The surface this nanobody covers is made of several strands, a neighboring helix and the loops around them. It belongs to a lumazine-binding protein from Maribacter, and the sequence shown may be just one domain.

Target sequence: MKYIYVLFTLLACSIVNAQLEEEVKVRVAIEQFFYAFNNRNELAIKKLVSPDVLIQTIGLNVQNKMIVRTENFNDLINFIITTPDSISFKEKILDYNIQIDGGMAHVWAPYEFWYNEEFSHCGVNSFQLFKDDDTWKIIYLVDTRRKEECNQVSDKN

Starting nanobody: QWQLVESGGGLVQAGGSLRLSCTASGFTFSKSDMGWYRQTAGNEREWVAFILSKGSTDYADSVKGRFTISRDNAKNTVYLQMNSLKPEDTAVYYCAAIVVDSRDVGKLLGHYWGQGTPVTVSS

Here is the predicted structure of the unmutated complex.
């Protein structure tokens, strides 16, 4: 009886550790994606996304209407890597909420976007990832954008 | 919603000049950084010039001293004055919005292009 309880406890700890390791791998993939984005590293970005990645943005237009826009990934990459060094931009991730089911992961990540060292906007990134062998790759990203209520997005300091 | 319309392209002899225009709508032009890019057949688009909303400019080395970017916020228009044109300047020229005031759309950096205006410089 005593040894059965000890064995069951060890098995439960091993399962929890495996899940935590997988969440770390997903978080690292997202961190590496934004590190590559912030440093204009095309090759690194492309290793972290699927070839057919879908990217969308949700926000208000100039007529104050909520719209969705689908972005062409290759056009976005080409613009980022060809933007001159005199223009700086940075996406700053404030938090990660990660859910994993087998070979699929979801990440809810509040963010700030800074342009030429000035605050531009905030919102939330919603990532979908797929585990390709031992590597998590982004298959879908949609973000929201706003200038207001940005402190509430970060939740606290 | 967003619109960038380029004009002013055409055929010109080497050593000649052209002035390209790009009229913008659907975003706050006076707070946006604007740029010009160009593309030859079979190649990626290359950056030509930027003008910040605050007026600062920058140029690719290949066009420095020959091209001048300017803006007229009252007309929502950015210009590219191209002087001393060379055959290697032959390309389709694209206007791009670099940053849009986030109250309008937010995250886009040169994401929107016009249809392009072709420029041919004959030798």
């Amino acid at each position: 009886m005593k040894y059965i309880y000890v064995l069951f406890t060890l098995l439960a700890c091993s399962i929890v550790n495996a899940q935590l390791e997988e969440e770390v791998k997903v978080r690292v993939a997202i961190e590496q994606f934004f590190y590559a984005f912030n440093n204009r590293n095309e090759l690194a970005i492309k290793k972290l996304v699927s070839p057919d990645v879908l990217i969308q943005t949700i926000g208000l237009n100039v007529q104050n209407k909520m719209i969705v826009r689908t972005e062409n990934f290759n056009d976005l990459i080409n613009f980022i890597i060809t933007t001159p060094d005199s223009i700086s931009f940075k996406e700053k991730i404030l938090d990660y909420n990660i859910q994993i089911d087998g070979g699929m992961a979801h990440v809810w990540a509040p963010y700030e976007f800074w342009y030429n060292e000035e605050f531009s906007h905030c919102g939330v990134n919603s990532f979908q990832l797929f585990k390709d062998d031992d590597t998590w790759k982004i298959i879908y990203l949609v973000d929201t954008r706003r200038k207001e209520e940005c402190n509430q997005v970060s939740d606290k300091n | 919603q967003w619109q960038l319309v380029e004009s002013g392209g055409g055929l010109v002899q080497a050593g000649g000049s052209l002035r390209l225009s790009c009229t913008a709508s659907g975003f706050t032009f006076s707070k946006s950084d604007m740029g010009w890019y160009r593309q030859t057949a079979g190649n990626e688009r290359e950056w030509v010039a930027f003008i910040l909303s605050k007026g600062s400019t920058d140029y690719a080395d290949s066009v420095k001293g020959r091209f001048t970017i300017s803006r007229d916020n009252a007309k929502n228009t950015v210009y590219l004055q191209m002087n001393s044109l060379k055959p290697e300047d032959t390309a389709v020229y694209y206007c791009a919005a670099i940053v849009v005031d986030s109250r309008d759309v937010g995250k886009l950096l040169g994401h929107y292009w016009g249809q392009g205006t072709p420029v041919t410089v004959s030798s």

All structures here are modeled, so every effect on binding is a prediction rather than a measurement. Numbering runs sequentially along each chain, without an antibody scheme. Changed residues always belong to the binder, whose binding loops are CDR1, CDR2 and CDR3, and the partners they touch belong to the target.

The starting design, our first running best, has no reliable placement on the target. What do Asp58Ser in CDR2 and Arg103Ile in CDR3 do for it? Predicted affinity is about the same, and neither is kept. The placement remains uncertain.

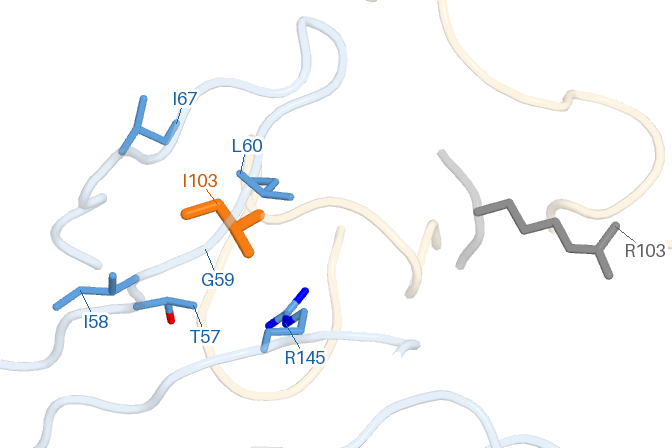
Arg103Ile, with the old side chain gray, the new one orange, and target residues including Gly59, Leu60 and Ile67 blue. Dashes in these pictures mark polar contacts in a single prediction; only those that persist from model to model count as bonds in the text.

How about changing all three loops, with Gly26Phe, Lys54Asp, Ser102Trp and Arg103Gly? Computed binding goes down. Without a dependable pose, no contact can explain why.

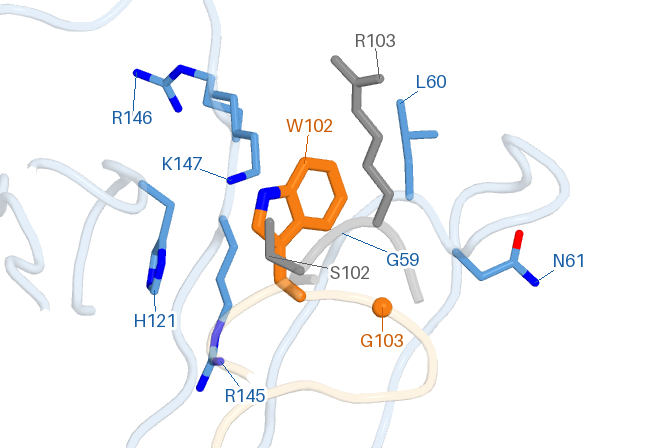
Ser102Trp and Arg103Gly near target Leu60, His121 and Arg145.

Does the milder pair of Gly26Ala in CDR1 and Val99Leu in CDR3 make a difference? The prediction hardly moves and the pose is still unsettled, so the start remains the running best.

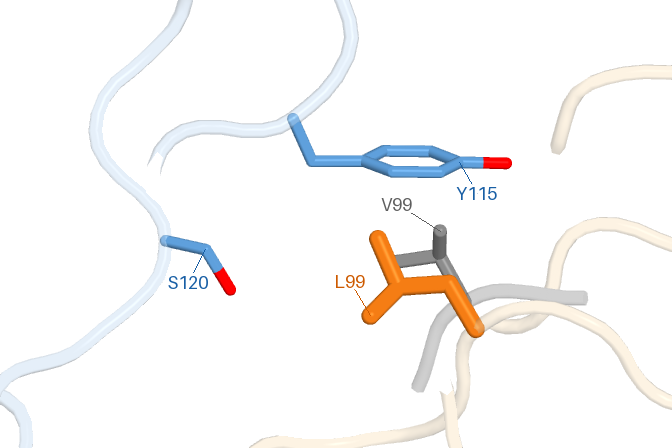
Val99Leu near target Tyr115 and Ser120.

What if CDR3's charges are rearranged by Asp104Trp, Lys107Asp, His111Lys and Tyr112Asp? The set is computed to be unfavorable, again with no trustworthy contacts to interpret.

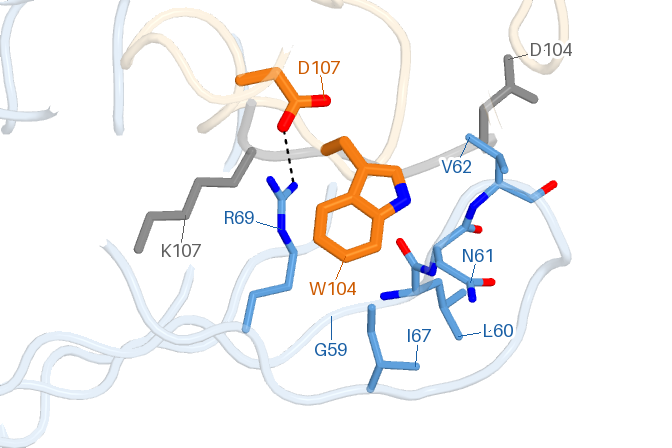
Asp104Trp and Lys107Asp near target Val62, Ile67 and Arg69.

What comes of Ser32Lys in CDR1 with Asp104Glu, Lys107Ile and Leu108Tyr in CDR3? This round brings a large predicted gain and becomes the running best. A credible pose appears, with Tyr108 resting against target Glu71 and Arg145. Glu104 grazes Val62, Ile107 grazes Arg69, and Lys32 has no lasting partner. Removing a lysine near target arginines may help, but no single change can take the credit.

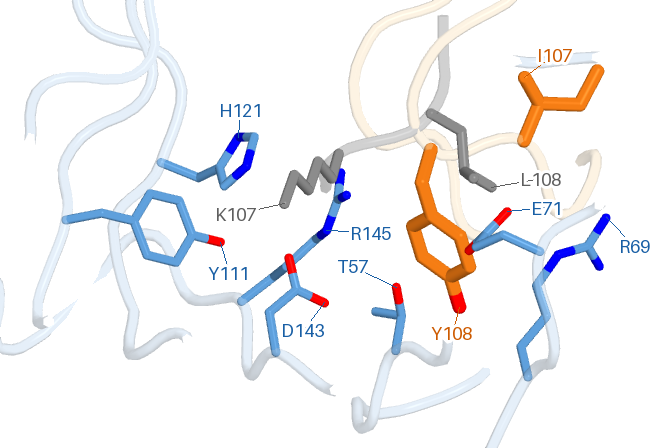
Leu108Tyr and Lys107Ile near target Arg69, Glu71 and Arg145.

Binder Asp101 and Tyr108 both lean on target Arg145, so what follows from Asp101Arg and Tyr108Arg? Predicted affinity is higher, and both join the running best. Arg108 forms salt bridges with Glu91 and Asp143, hydrogen-bonds to Tyr111 and Asn125, and lies against Tyr111, Phe113 and His121. Binder Arg103 also gains a backbone hydrogen bond with Leu60. This network probably outweighs the repulsion from placing Arg108 near Arg145 and Arg101 near Arg69.

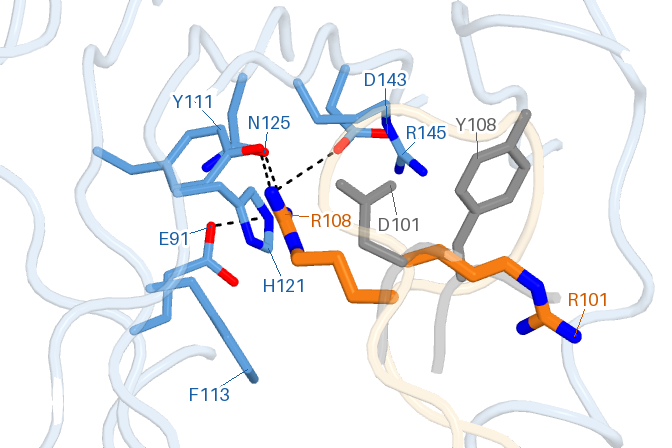
Tyr108Arg and Asp101Arg with target Glu91, Tyr111, Asp143 and Arg145.

In CDR3, Ile98 touches Phe79 and Tyr115, while Val105 nestles among Thr57, Gly59, Ile67 and Arg69 and pairs its backbone with Leu60. How do Ile98Val and Val105Thr fare? Computed binding goes down sharply. Val98 keeps the same partners, but the pose shifts and Thr105 only brushes Arg69. A hydroxyl may be a poor substitute for valine's methyl in this niche.

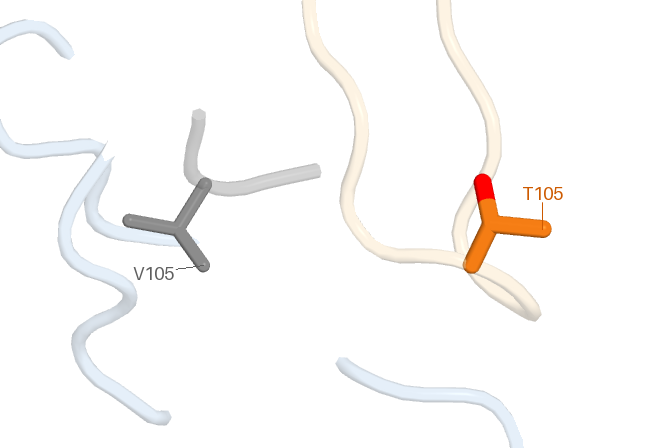
Val105Thr, with no target residue close enough to draw.

Binder Lys54 makes a salt bridge with Glu118, and His111 sits against Phe79. What happens with Lys54Glu and His111Pro? The result is a predicted loss. Pro111 still meets Phe79, but Glu54 has no steady partner. The broken salt bridge is a likely cost, and proline may also constrain CDR3.

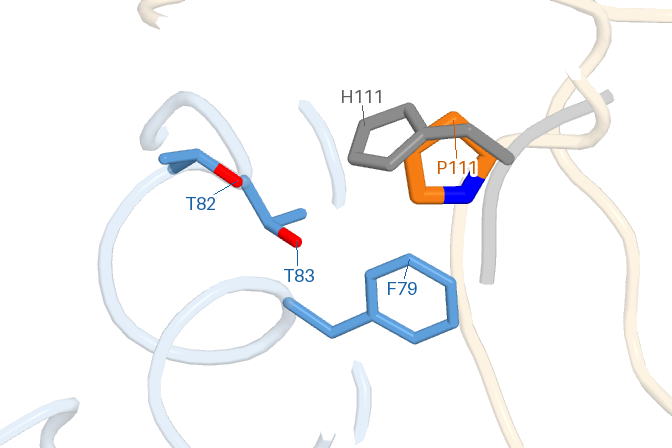
His111Pro near target Phe79, Thr82 and Thr83.

With Arg101 near the positive Arg69 and Val105 in its niche, what do Arg101Gln and Val105Leu bring? Predicted affinity is much lower. Gln101 hydrogen-bonds to Arg145, but Leu105 merely skims Arg69, and both backbone bonds to target Leu60 disappear. Leucine may be too long to fit where valine does.

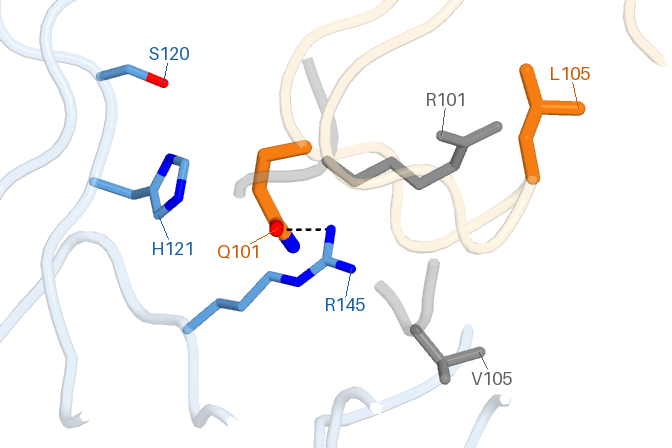
Val105Leu and Arg101Gln with target Ser120, His121 and Arg145.

Binder Val100 contacts Phe113 and Tyr115, and the backbone of Gly106 hydrogen-bonds to Thr57, Glu71 and Arg145. What is the effect of Val100Phe and Gly106His? They are computed to be strongly unfavorable, and the binder no longer has a reliable pose. Crowding at either position could be responsible.

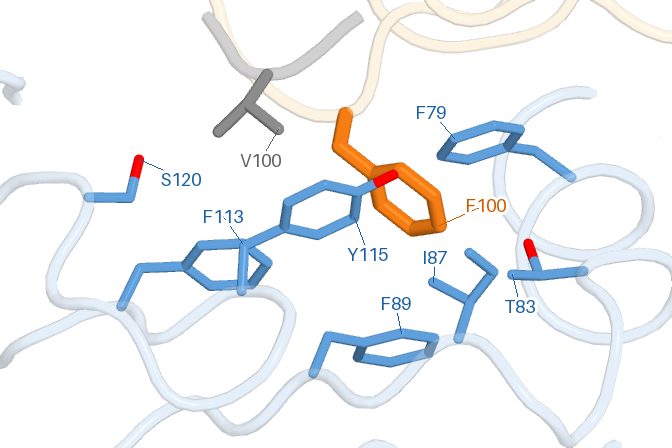
Val100Phe near target Phe79, Phe113 and Tyr115.

Binder Met34 has no stable contact, Ile107 touches Glu71 and Leu76, Leu109 sits among Phe79, Phe89, Phe113 and Tyr115, and His111 meets Phe79. Where do Met34Thr, Ile107Leu, Leu109Phe and His111Leu lead? Computed binding is essentially unchanged, and the running best stays. Leu107 adds Asp75, Leu111 adds Thr83, and Phe109 trades Tyr115 for Phe37 and Ile80. This patch seems to accept other nonpolar shapes without rewarding the extra contact.

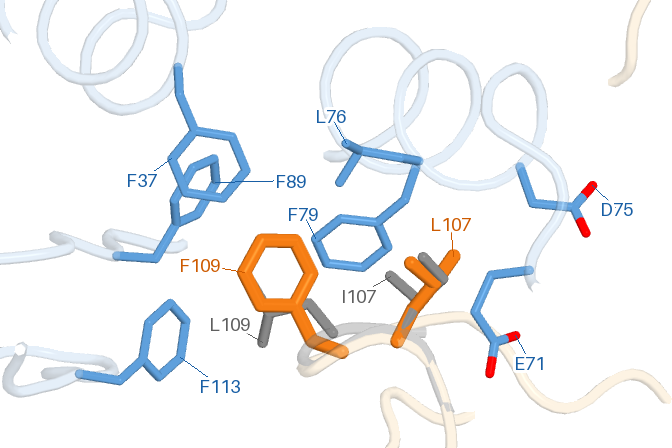
Leu109Phe and Ile107Leu near target Phe37, Leu76 and Phe79.

Binder Ser102 and Arg103 pair their backbones with Arg146 and Leu60 respectively, both touch Lys147, and Arg103 forms a salt bridge with Glu148. What do Ser102Asp and Arg103Gln do? Predicted affinity is lower. Asp102 loses steady contact, while Gln103 lies against Leu60 and Asn61, its backbone bonding to Arg69. These contacts apparently cannot replace the lost pairing and salt bridge.

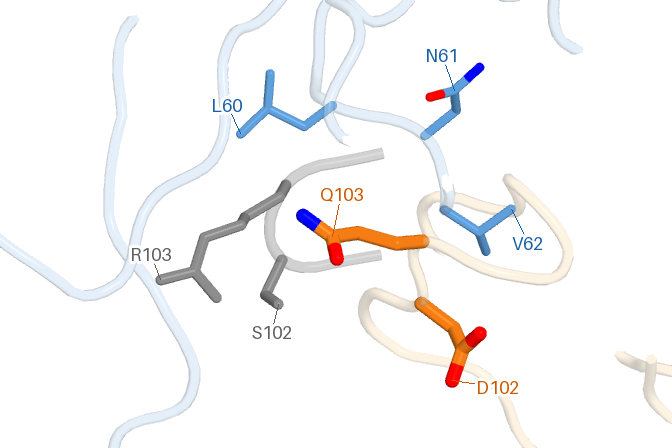
Arg103Gln and Ser102Asp with target Leu60, Asn61 and Val62.

In CDR2, Phe50 covers Pro84 and Ile87, and Asp58 hydrogen-bonds to Ser86. How do Phe50Trp and Asp58Glu perform alongside Ile98Phe, beside Phe79, and Arg101Lys, near Arg69? Together they give a predicted loss. Phe98 and Lys101 add contacts, but Trp50 lets go of Ile87, and Glu58 gains hydrogen bonds while approaching the negative Asp85. Repulsion or added bulk may be the cost.

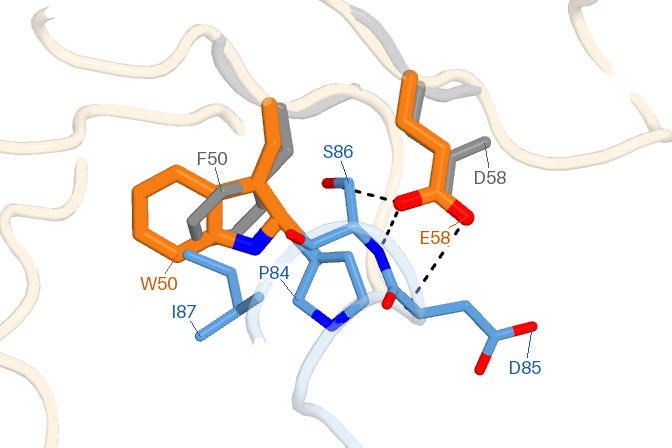
Asp58Glu and Phe50Trp near target Pro84, Asp85, Ser86 and Ile87.

Binder Gly106 bonds to the target through its backbone, while Gly110 just reaches Phe79. What if they gain side chains through Gly106Phe and Gly110Ser? The predicted loss is large, and no dependable pose remains. Both rounds that enlarge position 106 end this way, suggesting little room there, though neither tests it alone.

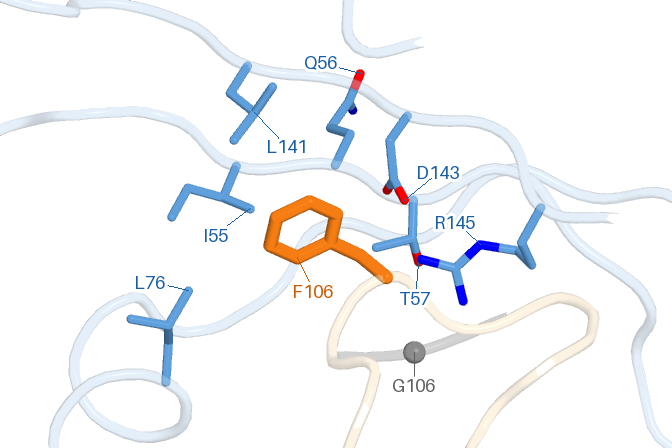
Gly106Phe with target Thr57, Leu76, Asp143 and Arg145.

What about Asp58Ile and Leu109Tyr, which alter the partner of target Ser86 and the leucine in the aromatic patch? Computed binding goes down. Ile58 touches Ile87 but gives up the Ser86 hydrogen bond, and Tyr109 exchanges Phe89 and Tyr115 for Phe37 and Leu76. Either the missing bond or a hydroxyl in oily surroundings could account for it.

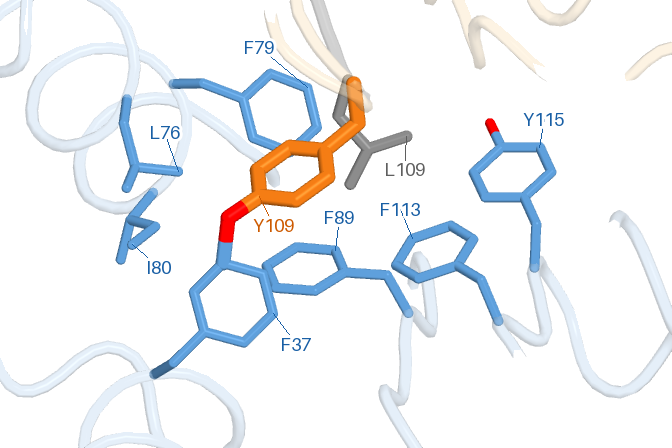
Leu109Tyr near target Phe37, Leu76, Phe79 and Phe113.

Binder Ser102 pairs with Arg146, and Arg108 bridges Glu91 and Asp143. How does the design respond to Ser102Gln and Arg108Tyr? The pair is computed to be unfavorable. Gln102 bonds to the backbone of Ser120 instead, and Tyr108 hydrogen-bonds to Glu91. A neutral ring cannot supply the salt bridges, which probably matters.

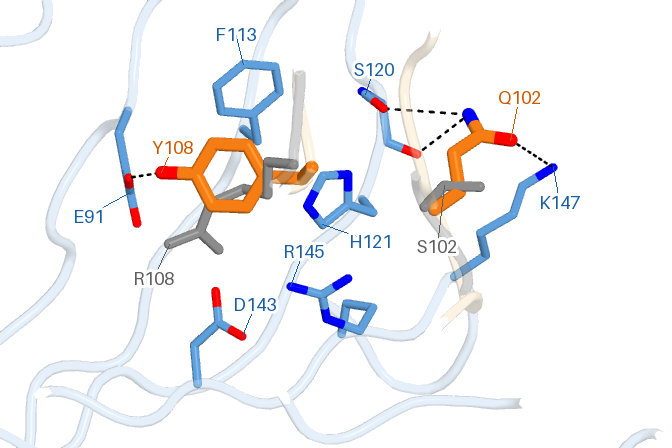
Arg108Tyr and Ser102Gln near target Glu91, Ser120 and Asp143.

Binder Ser102 and Arg103 touch Lys147, Ile107 rests on Leu76, and His111 on Phe79. What results from Ser102Gly, Arg103Glu, Ile107Gly and His111Lys? Predicted affinity is far lower, and the placement becomes too uncertain to read. The glycines may loosen the loop, and Glu103 may repel target Glu148.

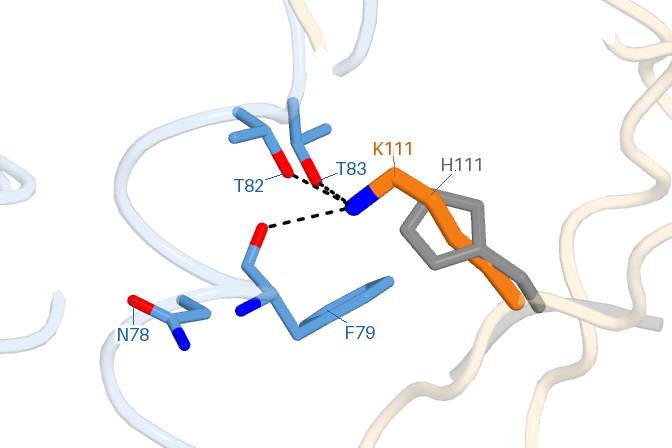
His111Lys near target Asn78, Phe79 and Thr82.

Binder Arg103 and Val105 both hold the backbone of Leu60, so what do Arg103Glu and Val105Asn yield? They yield a predicted loss. The pose shifts, Glu103 lies by Leu60 and Asn61 without the Glu148 salt bridge, and Asn105 finds no lasting contact. The reversed charge and the polar replacement for valine plausibly both contribute.

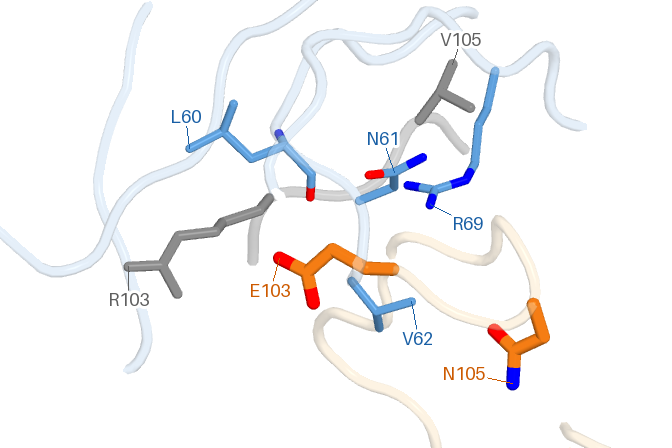
Arg103Glu and Val105Asn with target Leu60, Asn61 and Arg69.

The best design overall comes from the sixth round and carries Ser32Lys, Asp101Arg, Asp104Glu, Lys107Ile and Leu108Arg. Its predicted affinity is far higher than the start's, with moderate confidence in the modeled interface.

Final sequence: QWQLVESGGGLVQAGGSLRLSCTASGFTFSKKDMGWYRQTAGNEREWVAFILSKGSTDYADSVKGRFTISRDNAKNTVYLQMNSLKPEDTAVYYCAAIVVRSREVGIRLGHYWGQGTPVTVSS

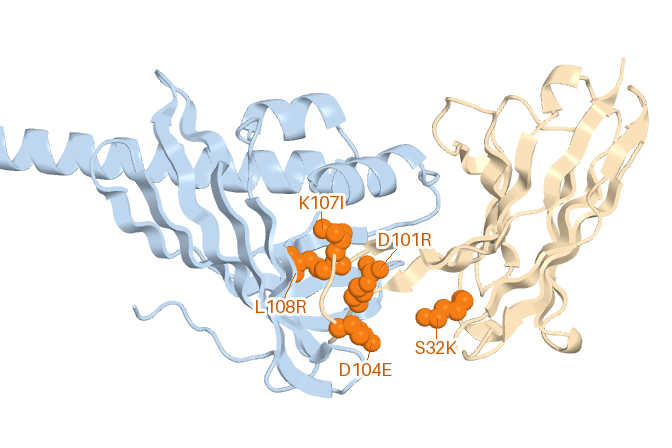
The whole final complex, target pale blue and binder pale orange, with side chains that differ from the start as orange spheres.

The predictions favor a binder whose CDR3 carries most of the interface, although grouped changes make each position's role an inference. Arginine at 108 suits target Glu91 and Asp143. Valine at 105 and glycine at 106 let the loop lie close to the target's strands, while Ser102 and Arg103 add backbone pairing. Nonpolar side chains at 98, 100, 107 and 109 cover the patch around target Leu76, Phe79, Phe113 and Tyr115. From CDR2, the favored support is phenylalanine at 50, a positive charge at 54 and aspartate at 58.

The same predictions argue against bulk at 106, polar or longer side chains at 105, acids at 54 or 103, and giving up the charge at 108. They favor close fit and matched charges over simply adding contacts.